Q: The target is the putative transcriptional regulatory protein TcrX from Calidithermus: MARVLIIEDGLMIQGYLRRVLRVAGFQVESVLSGEEGLKAVREYRPEVVILDYWLPGANGLTVLSQLKLERPGLPVILLTANDDPEVRREALALGADRFEVKPIDPQRLLDVVQGVLGTASG

The starting binder is a nanobody: QVQLVESGGGLVQAGDSLTLSCAASGRTSSIVIMGWFRQHPGKEREFVASIILIVGLTYYADSVKGRFTISRDDVKNMVYLQMNSLKPEDTAVYYCAAMRKVTRINNAEEYDYWGQGTQVTVSS

Predicted starting complex, target first:
Amino acid sequence: MARVLIIEDGLMIQGYLRRVLRVAGFQVESVLSGEEGLKAVREYRPEVVILDYWLPGANGLTVLSQLKLERPGLPVILLTANDDPEVRREALALGADRFEVKPIDPQRLLDVVQGVLGTASG
Amino acid sequence: QVQLVESGGGLVQAGDSLTLSCAASGRTSSIVIMGWFRQHPGKEREFVASIILIVGLTYYADSVKGRFTISRDDVKNMVYLQMNSLKPEDTAVYYCAAMRKVTRINNAEEYDYWGQGTQVTVSS
């Protein structure tokens, strides 16, 4: 099953995301910051990234831009507590594959992750 | 369509400063990256600097780091290249370029739109 990287500094939400995905059979690694996320992309070689908008030291759009510069074909799901249409527009323009709002239920999370993995193969 | 128009080129002496401007017009909302390339006589265009417009993240060729600064004015749809401590080897035609997606910023073939170029000549 595919490798998922979670870039999320909130420990409760990070643990929730890891549990849902691991129960579904995904390989999952998680990091607490954008800088660690960029390093993990190189080392872990994930097939999809779940990225929080608010991170210590950098906002998620900056991290998204850096990920897409390094691996343009890597699917990135932006997950945020704020459903701001402007943030959504900006994330999509920068190449986010999905924009999702917290909280996210387990079935929606799996559907979104499986969906981007399906389109990434095409 | 997007049109890019450069200005600000000219003849200066080594050590001088110069600011290039690039005005973007047309369907500019589709642009996510703007940047500058330069072309020395008989050579291919080489990357100089770029900015990711939404996030303000900037990138520079090693040869210009610390001397050149790229910046933007979103209200005027302008991008600037401040060139300090100019050297004779900076002599080139400078081109403004733009692209619609985040990808390899130092590869000229990825850029969708190009200006006509402005000459910068640095005498010793």

Where do they meet?

A: On a mostly helical patch. With each chain numbered sequentially, the binder's CDR2 sets I52 and Y59 against target L69, I54 against E90 and L94, V55 against L61 and T62, and L57 against T62 and Q66. V32 in CDR1 meets target A93, and V102 in CDR3 meets target K68, L69 and L94. All structures and binding effects here are computed, with nothing measured.

Q: What does V32T+E110Y do to the binder?

A: The predicted effect is negative. Binder V32 rests on target A93, while E110 in CDR3 has no stable contact. The mutant cannot be placed reliably, so neither change can be singled out. The starting design remains the reference, meaning the best so far.

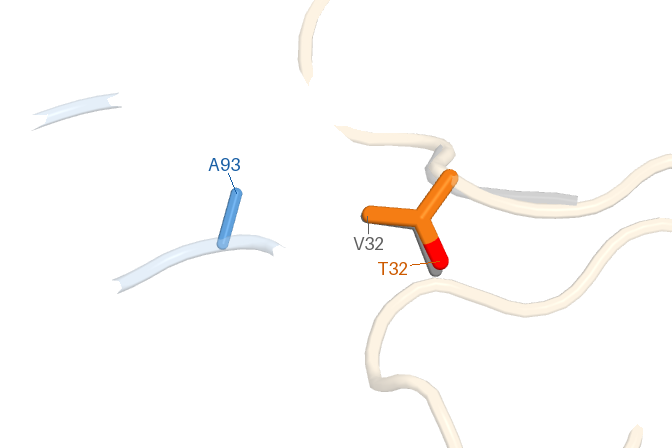
V32T is shown near target A93, with the old side chain gray, the new one orange and the target blue. These views use one predicted model apiece and draw its polar contacts as dashes; a bond that most other predictions lack is treated as absent in the text.

Q: And I52V+Y59L?

A: It comes out behind in the prediction. The shorter V52 only grazes target S65, L69 and L94, while L59 keeps tyrosine's contact with L69. Binder L57 gains target L69 and binder R104 gains target P72. Looser packing at 52 may outweigh those gains, though neither change is isolated.

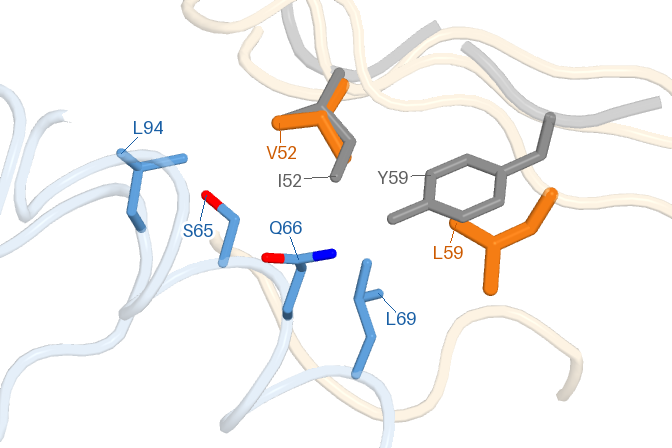
I52V+Y59L appears with target S65, Q66, L69 and L94.

Q: How about I52W+I54K?

A: The predicted effect is strongly negative. Both isoleucines lie against target leucines, and without them no dependable binding arrangement emerges. Tryptophan may be too bulky, or lysine's charge may suit target L94 poorly.

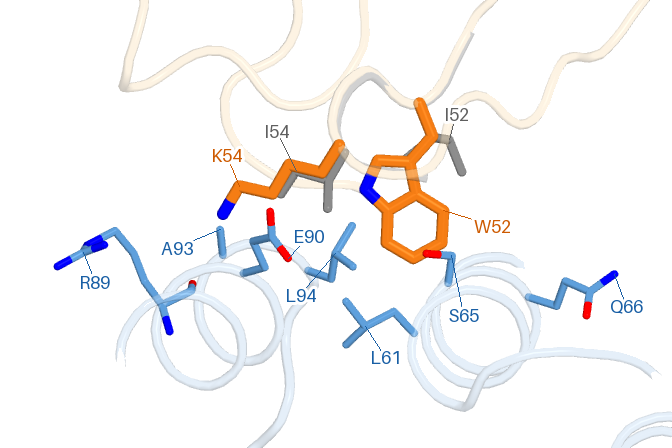
I52W+I54K is laid onto the earlier design's pose, with target L61, S65, Q66, R89, E90, A93 and L94.

Q: What happens with V32P?

A: It falls far behind in the prediction. Valine touches target A93, whereas this mutant's placement is uncertain. Proline restricts the backbone and lacks an amide hydrogen, so it may distort CDR1.

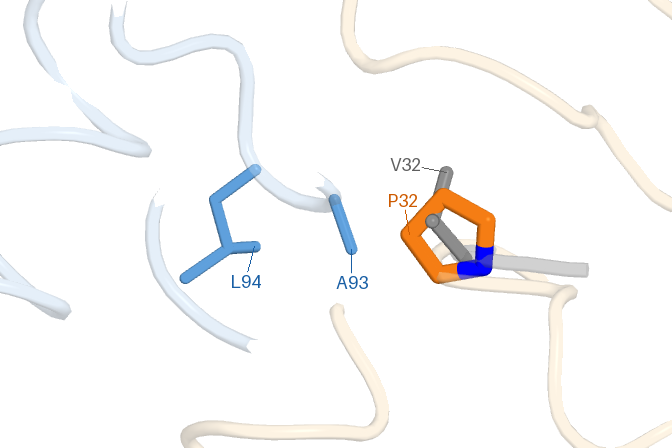
V32P is shown beside target A93 and L94.

Q: What about V102Q?

A: This mutant comes out ahead in the prediction and becomes the reference. Glutamine gives up valine's contact with target K68, keeps L69 and L94, and lies against S65, hydrogen bonding to both its side chain and its backbone. A backbone-to-backbone hydrogen bond also joins Q102 to target A93, which binder K101 now touches. The longer side chain probably helps by delivering an amide to polar groups among the leucines.

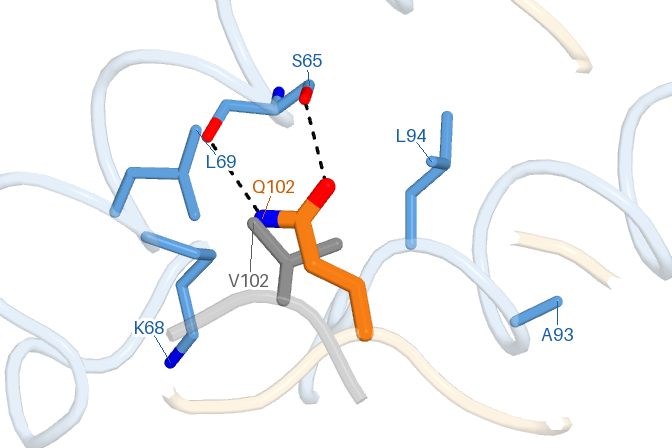
V102Q appears with target S65, K68, L69, A93 and L94.

Q: How does I33V+N106G fare?

A: The predicted effect is positive, and both changes join the reference. Neither binder position, 33 in CDR1 or 106 in CDR3, touches the target consistently before or after. The contacts do not explain the gain or show which change matters.

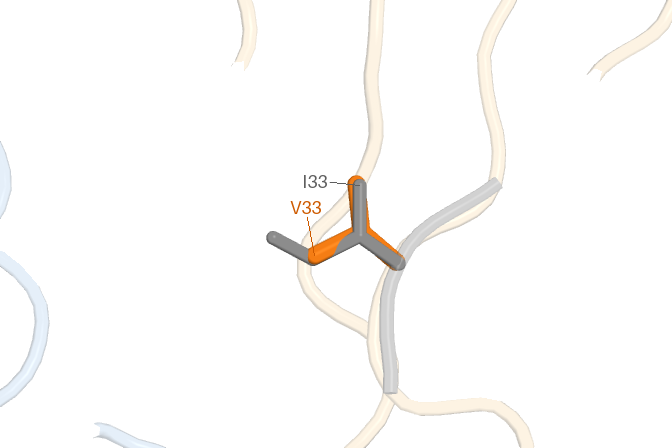
I33V is shown with no target residue near enough to draw.

Q: And Y59V?

A: It moves ahead in the prediction and is carried forward. Valine meets target L69 as tyrosine does. Binder I52 regains packing on L69 and binder L57 adds target S65, while Q102 loses L69. Removing the large ring may let CDR2 settle more closely on the helix.

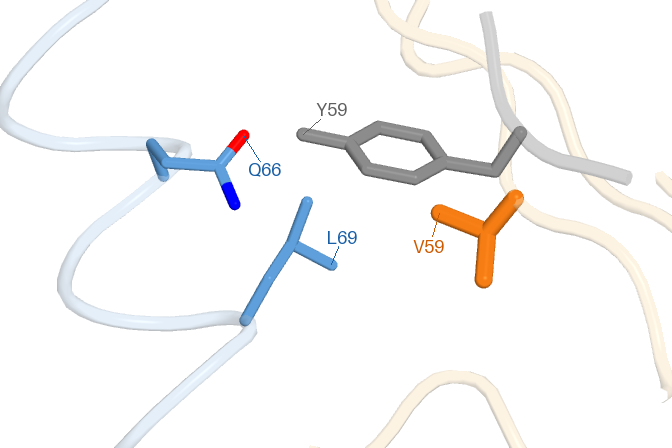
Y59V is drawn with target Q66 and L69.

Q: What does Q102V do in this background?

A: The predicted effect is strongly negative. Valine retains the backbone bond to target A93 and the contact with L94, but loses the packing and hydrogen bonds at S65. That points to the serine as the source of glutamine's advantage.

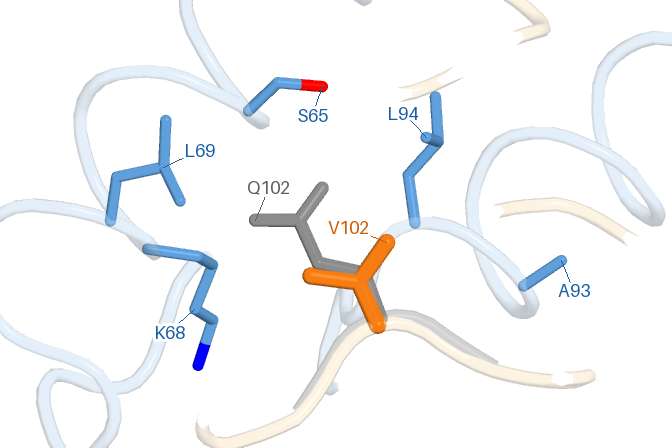
Q102V appears with target S65, K68, L69, A93 and L94.

Q: What about R100K?

A: The prediction is essentially level, so the reference keeps arginine. Either side chain at this CDR3 position only brushes target A93, and both are positively charged, which may be why little shifts.

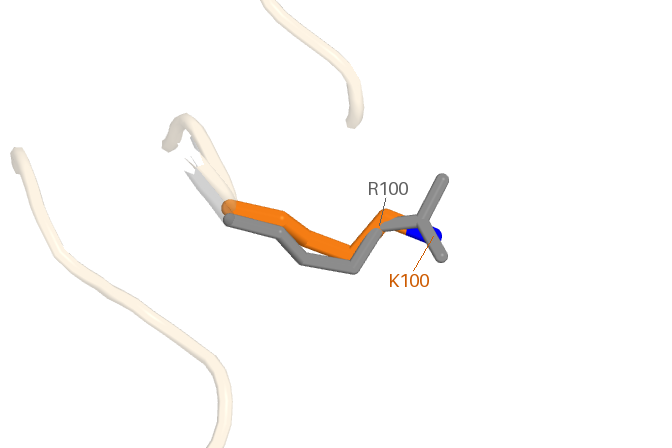
R100K is shown with no target residue in drawing range.

Q: How does Q102L compare?

A: It comes out behind in the prediction. Leucine preserves the packing on target S65 and L94 and the backbone bond to A93, but its side chain cannot hydrogen bond to S65. Filling the space seems to be only part of glutamine's contribution.

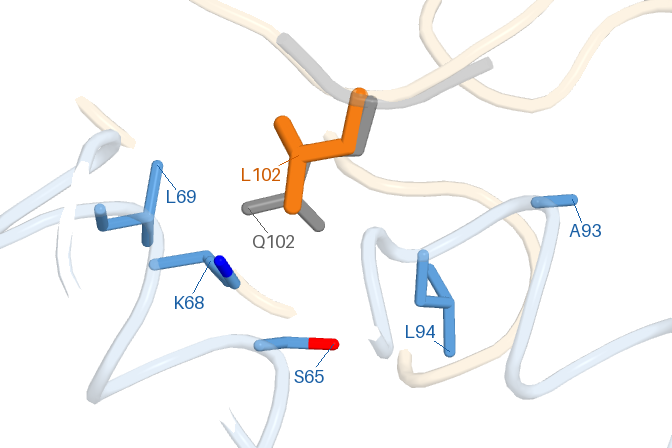
Q102L is drawn among target S65, K68, L69, A93 and L94.

Q: And V32Y?

A: Here the predicted effect is negative. Tyrosine rests on target A93 just as valine does, adding no partner. The contacts leave the loss unexplained, though the ring may be awkward to accommodate.

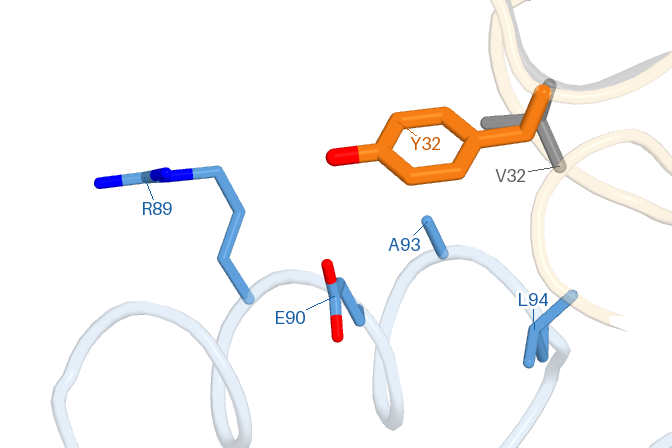
V32Y appears with target R89, E90, A93 and L94.

Q: What follows from L57A?

A: The mutant trails the reference in the prediction. Binder L57 spans target T62, S65 and Q66, whereas alanine makes no lasting contact. Even polar residues offer surface to pack against, and a methyl group is probably too short to reach it.

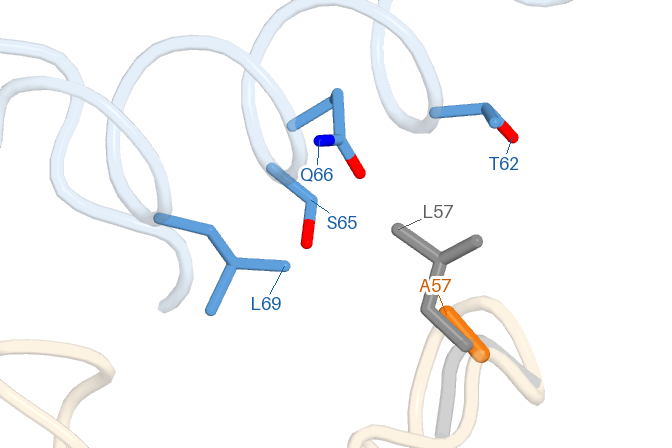
L57A is shown with target T62, S65, Q66 and L69.

Q: What about I105N?

A: Its predicted effect is negative. In the reference, I105 of CDR3 leans on target L69, and asparagine does too. The likely difference is chemical: a leucine side chain offers an amide no hydrogen bonds to replace those with water.

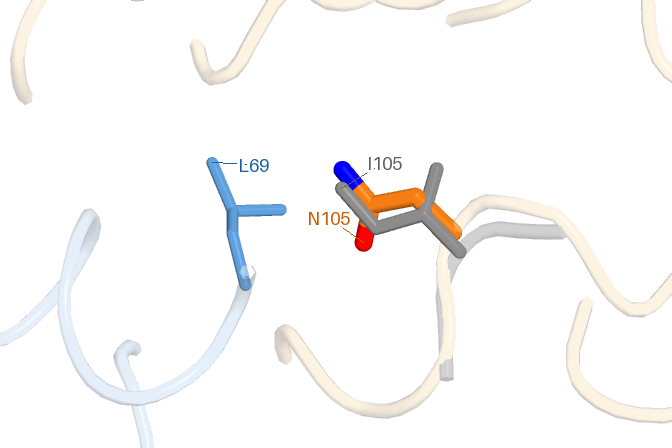
I105N is drawn beside target L69.

Q: How does V59L+Q102V do?

A: It lands far behind in the prediction. Binder position 102 again loses its bonds and packing with target S65, L59 only skims target L69, and binder L57 loses target T62. Q102V alone causes a large drop, so the share due to V59L is unclear.

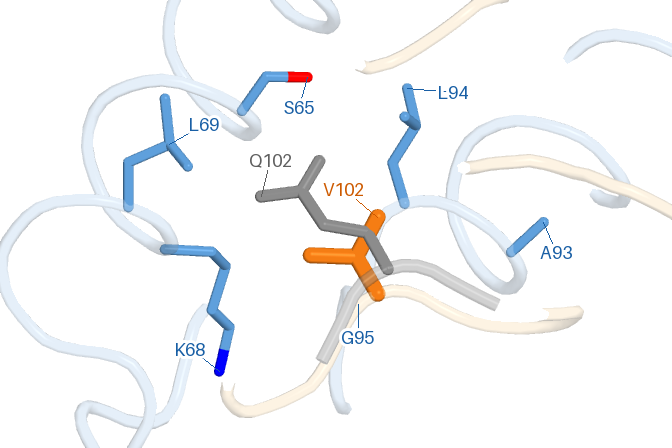
Q102V appears with target S65, K68, L69, A93, L94 and G95.

Q: And I52T?

A: The predicted effect is large and negative. Threonine loses isoleucine's hold on target L69 and just brushes S65 and L94. Binder L57 and Q102 pick up L69 without making up the loss. Position 52 appears to need isoleucine's reach and nonpolar shape.

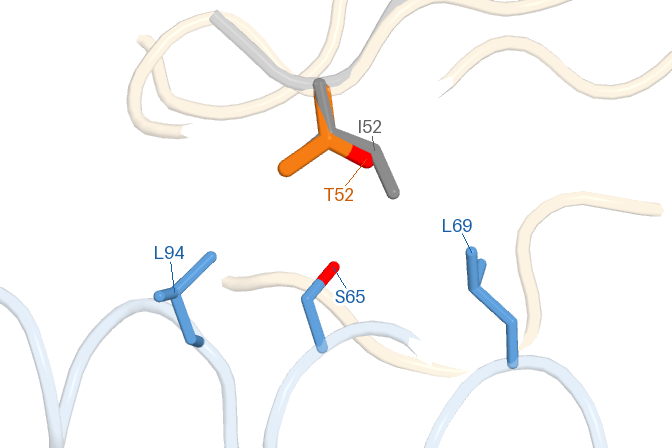
I52T is shown with target S65, L69 and L94.

Q: What does V55L+I105V give?

A: It comes out behind in the prediction. Binder L55 keeps target L61 and T62 and adds L94, and V105 still meets target L69. However, binder I52 loses L69 and L57 loses target S65. The larger residue at 55 may displace its neighbours, but the two changes cannot be separated.

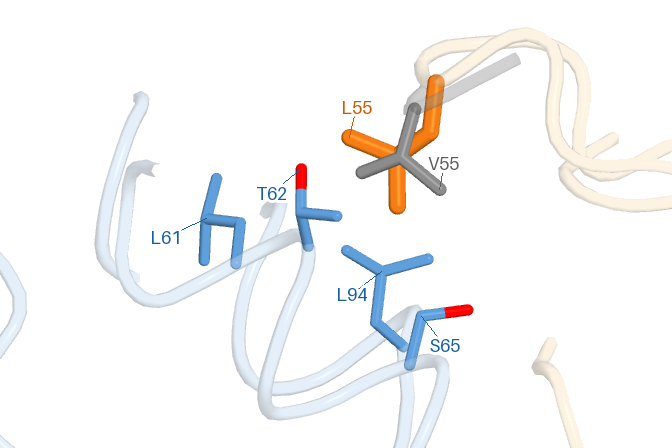
V55L is drawn with target L61, T62, S65 and L94.

Q: Which design is best overall?

A: The one carrying I33V+Y59V+V102Q+N106G, which is far ahead of the start in the prediction and has a confidently modelled interface: QVQLVESGGGLVQAGDSLTLSCAASGRTSSIVVMGWFRQHPGKEREFVASIILIVGLTVYADSVKGRFTISRDDVKNMVYLQMNSLKPEDTAVYYCAAMRKQTRIGNAEEYDYWGQGTQVTVSS

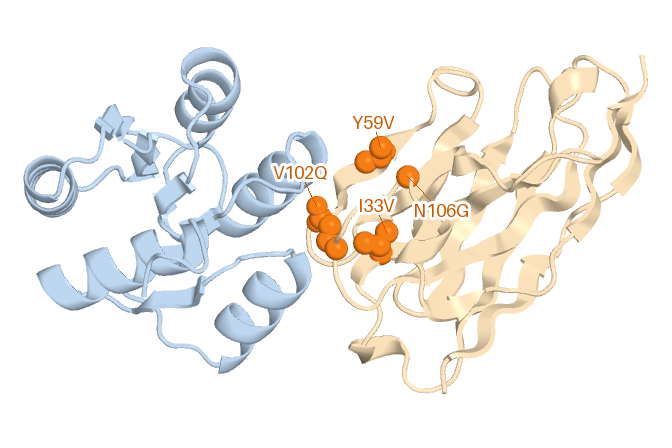
The whole final complex shows the target in pale blue, the binder in pale orange and side chains differing from the start as orange spheres.

Q: What does this target want from a binder?

A: The predictions favor aliphatic packing around a polar anchor. The anchor is binder Q102, whose amide bonds to target S65 while its backbone pairs with A93. Target L69 takes binder I52, V59 and I105, with valine preferred to tyrosine at 59. Binder L57 supplies the length to cover target T62, S65 and Q66, and compact V32 suits target A93. Binder I54 and V55 extend the packing, though neither is changed alone.

The predictions most strongly disfavor valine at binder position 102, threonine at 52, proline at 32 and the pair I52W+I54K. They also argue against leucine at 102, tyrosine at 32, alanine at 57 and asparagine at 105.